# Designing a minibinder against a ribonuclease P protein

A tryptophan on one of the target's strands, flanked in sequence by a lysine and an isoleucine, is the landmark of the site explored here. The target is the protein component of ribonuclease P from Alphaproteobacteria, and the binder was a 69-residue miniprotein.

Target sequence: MCSTLGDKNQSISSLKNRADFLRLNKSGKKWIAKNLIIQADEGTGEGRLRYGITVTKKTYKSAVKRNRIKRRLRALANDILKNKAIKNKDYVLIGRPSTLDAPYQTLEKDLIWCLKRMECHA

Starting binder: SNYEQEELLKELQEQVKLHLEIGSSDEQIKRFIRNFKIMPILRRMALKMFEEGMSPDEIFRKLKKKYLQ

The predicted pose of the binder on its target:
Amino acid sequence: MCSTLGDKNQSISSLKNRADFLRLNKSGKKWIAKNLIIQADEGTGEGRLRYGITVTKKTYKSAVKRNRIKRRLRALANDILKNKAIKNKDYVLIGRPSTLDAPYQTLEKDLIWCLKRMECHA
Amino acid sequence: SNYEQEELLKELQEQVKLHLEIGSSDEQIKRFIRNFKIMPILRRMALKMFEEGMSPDEIFRKLKKKYLQ
């Protein structure tokens, strides 16, 4: 078996429980960039990076627009959190109105800046 | 250096303004200030001034004048 090749991409998973989202909102670190917000907190201790995405109706009433933001943030998590964020932590990416149409490279820069400021950059 | 602390203080000011814009509670903002990495005296005074109702702009101006000039 090529012992490590497939396993390193299994270090990221989704937050699924409402309780985890509430915990991060209540007690997590938060950093606000122009085009997104990020929350972070200690994970469950299993060594995994978990993330969730929140886009509220206050941001956009349109479900189509909220779903587009969710897709962009999901791509961002896979590109940046997986490779550049400290493991064994929980993260929530929160959409802002400008997340909808900001250039993707700008979203990348925003997230990396947030991770550095929160001391979560690996 | 005072230059580095001034940049951090401006960043704190901007983040508190953003917190207010997005509707963060006073407790969320106080927690952010408590955890912000800046000189301890600036952090303690910023928290106190916020609790007293001072705006982020006034907090920045007063702390810069008192401690960084």

Every structure and binding outcome below was computed rather than measured.

## Trial 1: I22V

The first mutation shortened binder residue I22, in helix 1, to valine. The starting design had no reliable pose, so no contacts could be assigned to the isoleucine. Predicted affinity was higher, and I22V became the running best.

V22 rested against the target's I37. Valine keeps isoleucine's branched, nonpolar character with one carbon fewer, and may have fitted more easily, although there was no starting pose to compare.

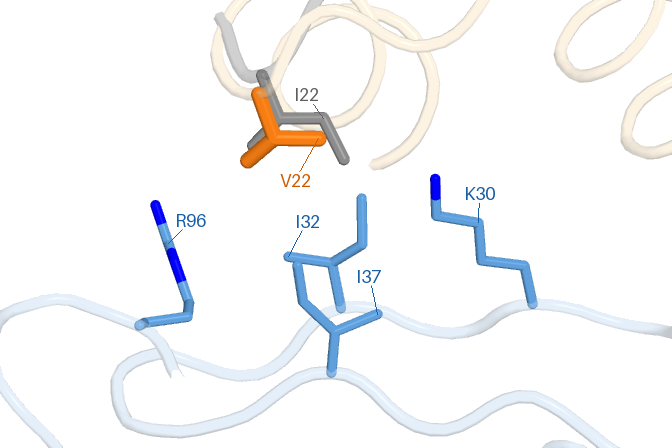
I22V near target K30, I32, I37 and R96, with the old side chain in gray, the new one in orange and target residues in blue. Throughout, dashed lines are the polar contacts of just the one model drawn; the discussion ignores those that don't recur across predictions.

## Trial 2: S24D

Binder S24, in the loop after helix 1, hydrogen-bonded to the target's K30. With aspartate there, computed binding went up, and the mutation was kept.

D24 formed a salt bridge with the same lysine, and binder E11 also came to lie against target R117. Pairing the lysine with a full negative charge instead of a neutral hydroxyl probably explains the gain.

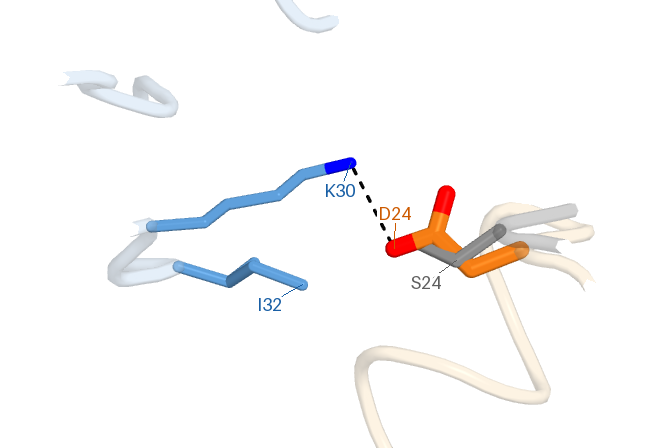
S24D with target K30 and I32.

## Trial 3: V22L

In the running best, binder V22 only grazed target I32, I37 and R96. Its replacement by leucine was predicted to bind more weakly, so valine stayed.

L22 packed against target I32, as did binder Q15, but binder E21 lost its salt bridge to target R96. The larger side chain may have nudged the helix out of place. More packing did not by itself make a better design.

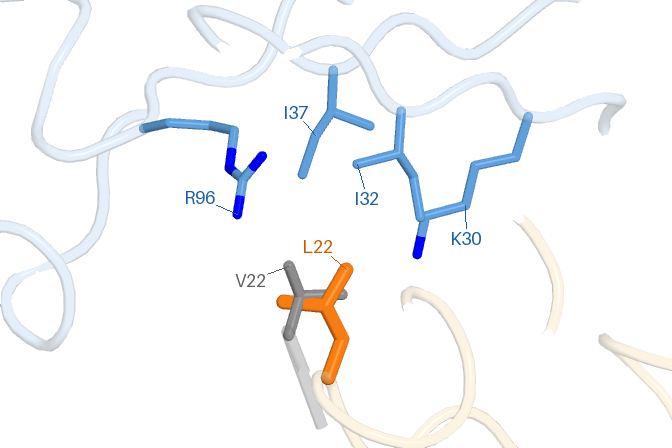
V22L among target K30, I32, I37 and R96.

## Trial 4: L18E

This mutation put glutamate in place of binder L18, which lay against target I32 from helix 1. Predicted affinity was lower, and the running best was unchanged.

E18 still touched I32 and formed a salt bridge with target R96, while binder E21 lost its own bridge to that arginine. One ion pair had merely replaced another, probably at the cost of putting a charge beside a hydrophobic side chain.

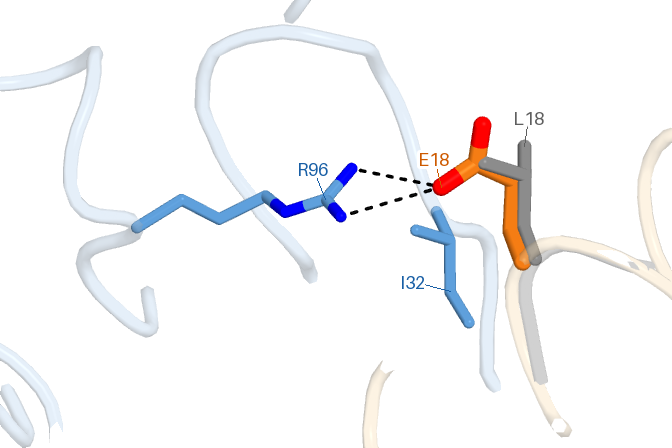
L18E beside target I32 and R96.

## Trial 5: E11L

Binder E11, in helix 1, packed against target W31 and R117 and made a salt bridge with the arginine. The leucine variant was predicted to bind more tightly and became the running best.

L11 gave up the salt bridge but kept the packing and extended it to target W113. Tryptophan rings and the hydrocarbon stem of an arginine offer a largely nonpolar surface, and covering it was apparently worth more than the ion pair.

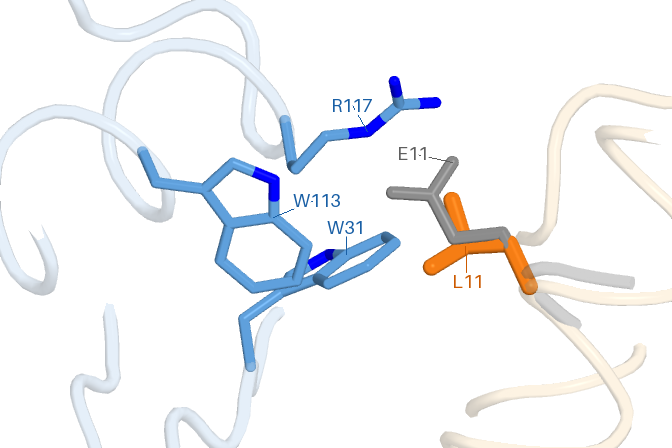
E11L with target W31, W113 and R117.

## Trial 6: H19M

Methionine was tried in place of binder H19, a helix 1 residue in contact with target K30 and I32. Computed binding went down sharply, and histidine was retained.

M19 touched I32 but no longer K30. A flexible, nonpolar chain seems to have been a poor substitute for a flat ring that could lie against both residues and offer hydrogen-bonding groups.

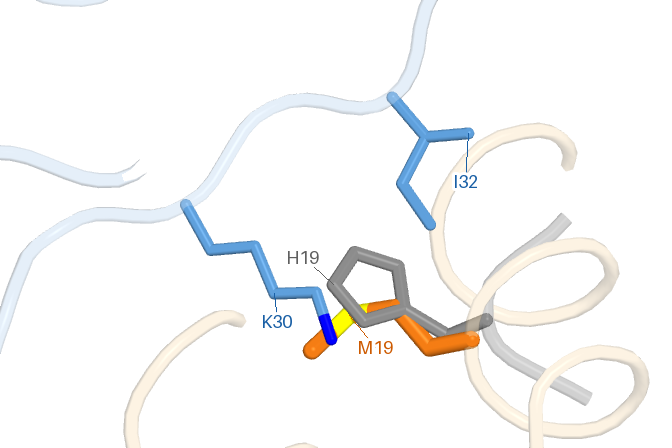
H19M next to target K30 and I32.

## Trial 7: R31A

Binder R31, in helix 2, leaned on the target's G28. When it was trimmed to alanine, predicted affinity was higher, and R31A was carried forward.

A31 only brushed target K26 and G28, but contacts appeared elsewhere. Binder H19 hydrogen-bonded to the backbone of target K30, binder F32 packed against that lysine, and binder N35 met target G28. Removing a long, positive side chain from a lysine-rich neighborhood may have let the binder settle closer.

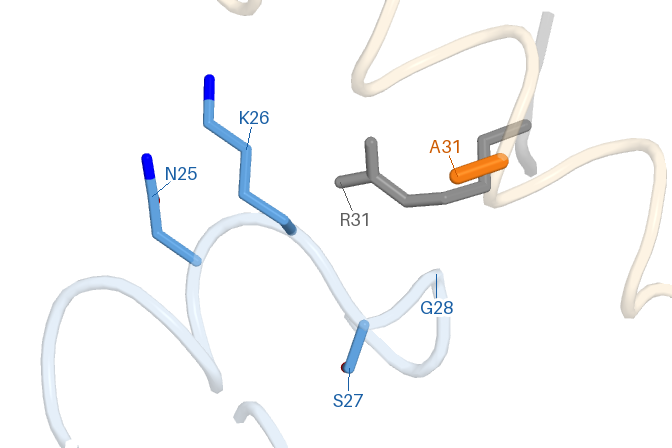
R31A facing target N25, K26, S27 and G28.

## Trial 8: Q15L

Binder Q15, in helix 1, packed against target W31 and hydrogen-bonded to the backbone of target I32. With leucine in its place, the design was predicted to bind far more weakly and was set aside.

The variant had no reliable pose, so its contacts could not be read. Leucine cannot hydrogen-bond through its side chain, which suggests that the glutamine's bond to the strand helped fix the binder's position.

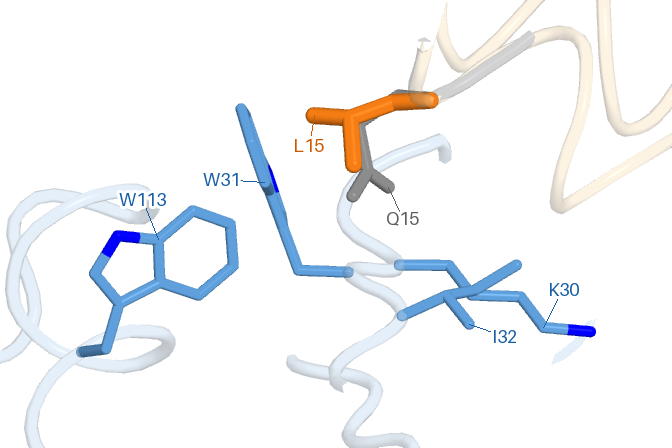
Q15L laid onto the earlier design's pose, with target K30, W31, I32 and W113.

## Trial 9: F32N

In helix 2, binder F32 lay against target K30 and W31. Changing it to asparagine made predicted affinity much lower, so phenylalanine stayed.

N32 hydrogen-bonded to the K30 backbone but lost the ring's packing. Binder H19 lost its own bond to that backbone, and binder N35 left target G28. A small amide evidently could not replace a broad aromatic surface.

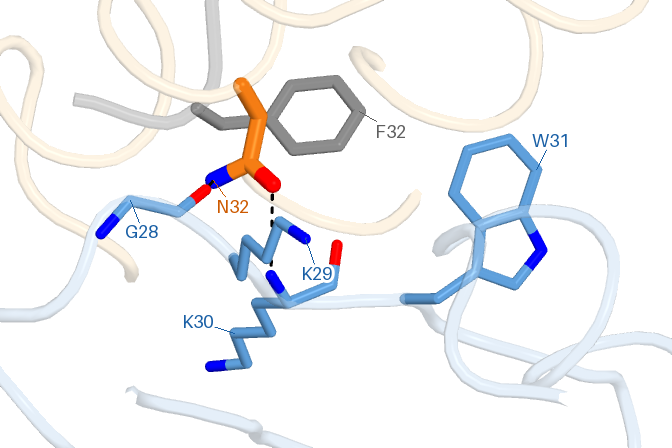
F32N with target G28, K29, K30 and W31.

## Trial 10: Q28H

Binder Q28, also in helix 2, hydrogen-bonded to both the backbone and the side chain of target N25. Computed binding went down steeply with histidine, and the mutation was discarded.

H28 kept only the backbone bond, while binder F32 came off target K30 and binder N35 off target G28. Glutamine's flexible amide can donate and accept hydrogen bonds together, and the stiffer ring probably could not match its geometry.

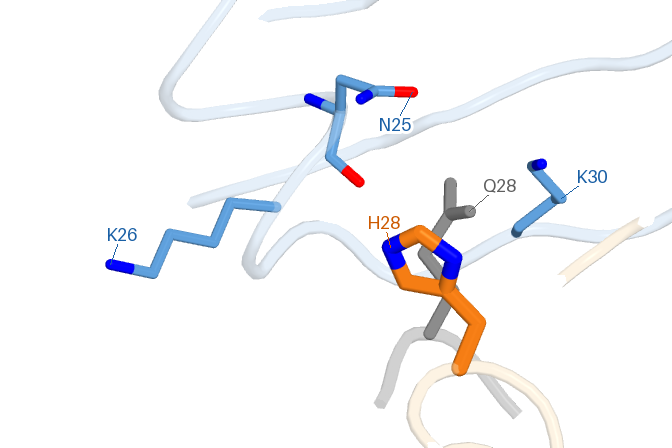
Q28H near target N25, K26 and K30.

## Trial 11: L11Q

Binder L11, packed against target W31, W113 and R117, was changed to glutamine. This variant was predicted to bind more weakly, and leucine remained.

Q11 made only glancing contact with W31 and R117. Binder N35 gained a hydrogen bond to the backbone of target S27, but binder H19 and Q28 lost their backbone bonds and binder D24 its packing on target K30. Leucine had now outdone both glutamate and glutamine, pointing to a preference for nonpolar character here.

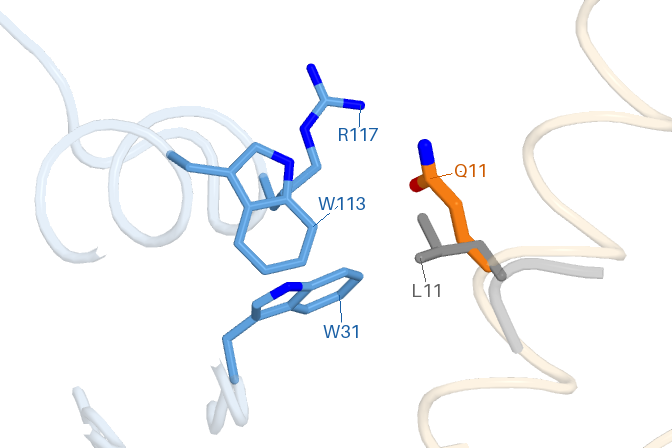
L11Q with target W31, W113 and R117.

## Trial 12: D24R

This mutation reversed the charge of binder D24, which packed against target K30 and formed a salt bridge with it. Predicted affinity was far lower, and aspartate was kept.

R24 still touched K30 and reached the backbone of target N25 with a hydrogen bond, but it brought two positive charges together. Binder H19 and F32 both lost their packing against the lysine. The order of aspartate, then serine, then arginine fits a simple electrostatic explanation.

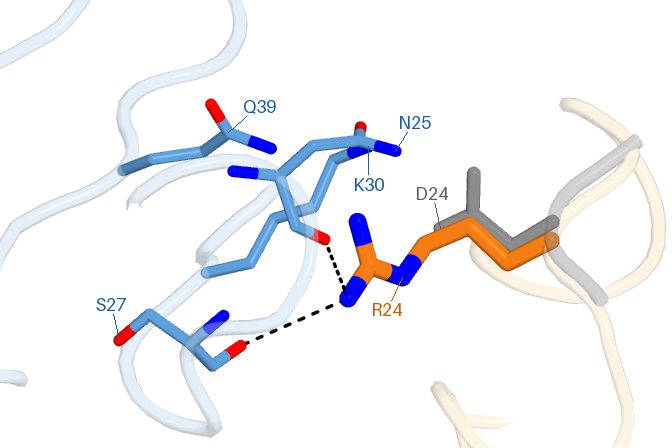
D24R among target N25, S27, K30 and Q39.

## Trial 13: L8R

Binder L8, in helix 1, only just reached target R117. With arginine substituted, computed binding went down, leaving the running best as it was.

R8 found no stable partner, and binder D24 lost its packing against target K30. Repulsion from R117 is possible, but the contacts did not clearly explain the result.

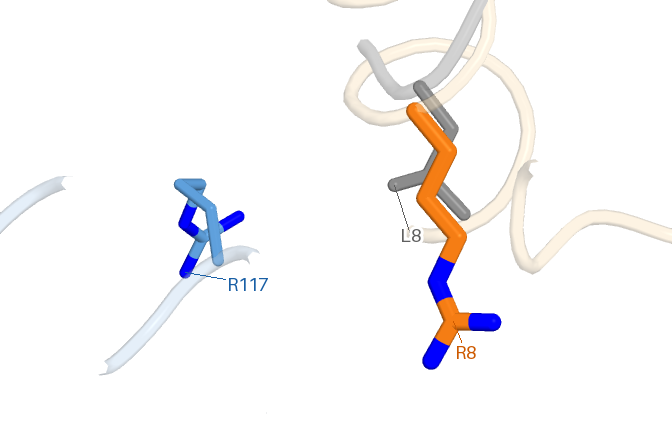
L8R with target R117.

## Trial 14: M39D

Binder M39, a loop residue with no lasting target contact, was changed to aspartate. Predicted affinity was about the same, and the mutation was not adopted.

D39 made no lasting contact either. An extra negative charge apparently offered little without a partner in reach, even on a target this basic.

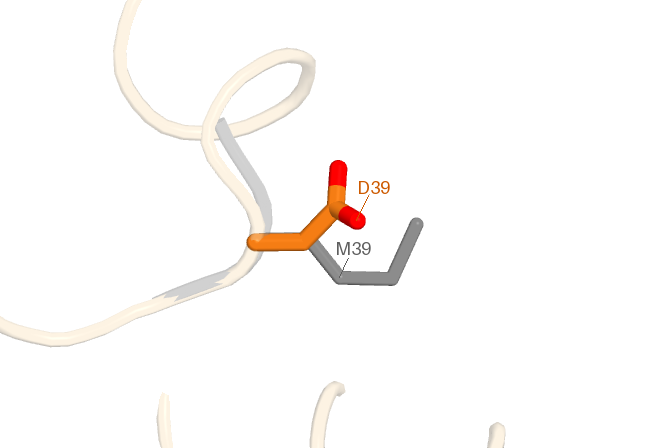
M39D, with no target residue close enough to be drawn.

## Trial 15: V22T

Binder V22, by now packed against target I32, was replaced with the similarly shaped threonine. The design was predicted to bind much more weakly, so valine stayed.

T22 hydrogen-bonded to target K30 instead of packing against I32. Binder F32 lost contact with that lysine, and binder N35 with target G28. Swapping a methyl for a hydroxyl hardly alters size, so polarity was the likely problem.

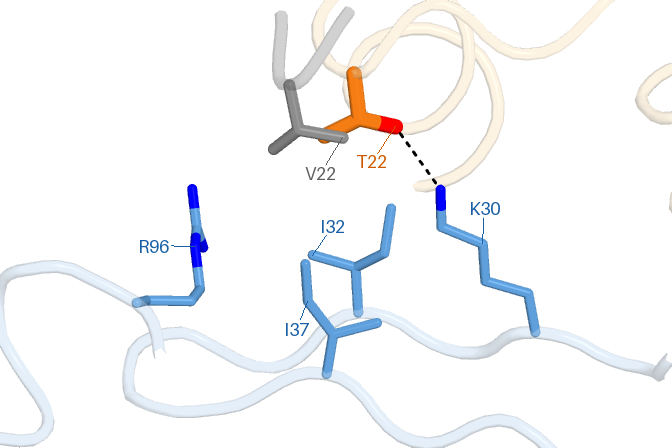
V22T among target K30, I32, I37 and R96.

## Trial 16: L18F

Binder L18, still resting on target I32, was enlarged to phenylalanine. Computed binding went down by a wide margin, and leucine was retained.

F18 packed against I32, and binder E21 regained its salt bridge with target R96. However, binder H19 and Q28 lost their hydrogen bonds to the target backbone, and binder D24 no longer packed against target K30. The bulky ring may have tilted the binder away from those contacts.

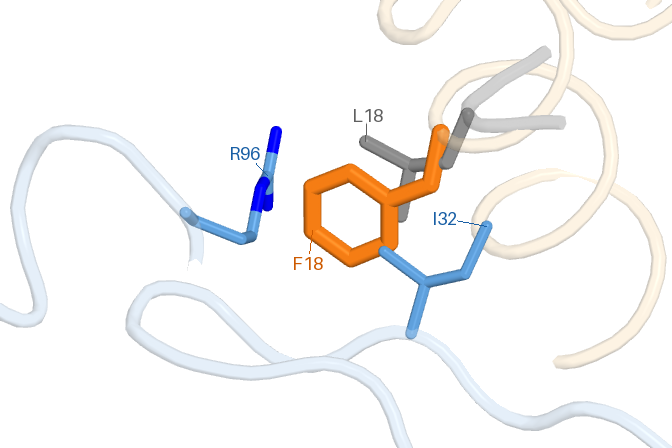
L18F beside target I32 and R96.

## What this target wants from a binder

The best design came from trial 7 and carried E11L/I22V/S24D/R31A. Its predicted affinity was far higher than that of the start, and its interface was modelled with confidence.

Final binder: SNYEQEELLKLLQEQVKLHLEVGDSDEQIKAFIRNFKIMPILRRMALKMFEEGMSPDEIFRKLKKKYLQ

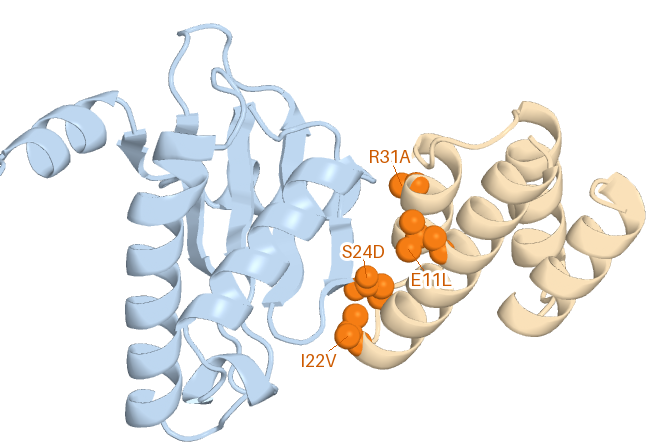
The final complex, with the target in pale blue, the binder in pale orange and the side chains that differ from the start as orange spheres.

The predictions favored nonpolar side chains of the right size around the target strand running from K30 to I32. Binder L11 covered target W31, W113 and R117, while binder L18 and V22 met target I32. Position 18 did better with leucine than with a charged or aromatic residue, and position 22 did better with valine than with larger or polar ones. Binder F32 supplied an aromatic ring against target K30 and W31. Binder F36 and N35 also touched target W31 and G28, respectively, but were never varied.

The favored polar residues each had a specific partner. Binder Q15 and H19 hydrogen-bonded to the backbone of target I32 and K30, respectively, binder Q28 paired with target N25, and binder D24 balanced the charge of target K30. At binder position 31, a small alanine was preferred to arginine.

The predictions argued against arginine at binder positions 8, 24 and 31, all near basic target residues, and against hydrophobic replacements for binder Q15 and H19. They also disfavored winning a new hydrogen bond or salt bridge at the expense of the packing and backbone bonds around the target strand.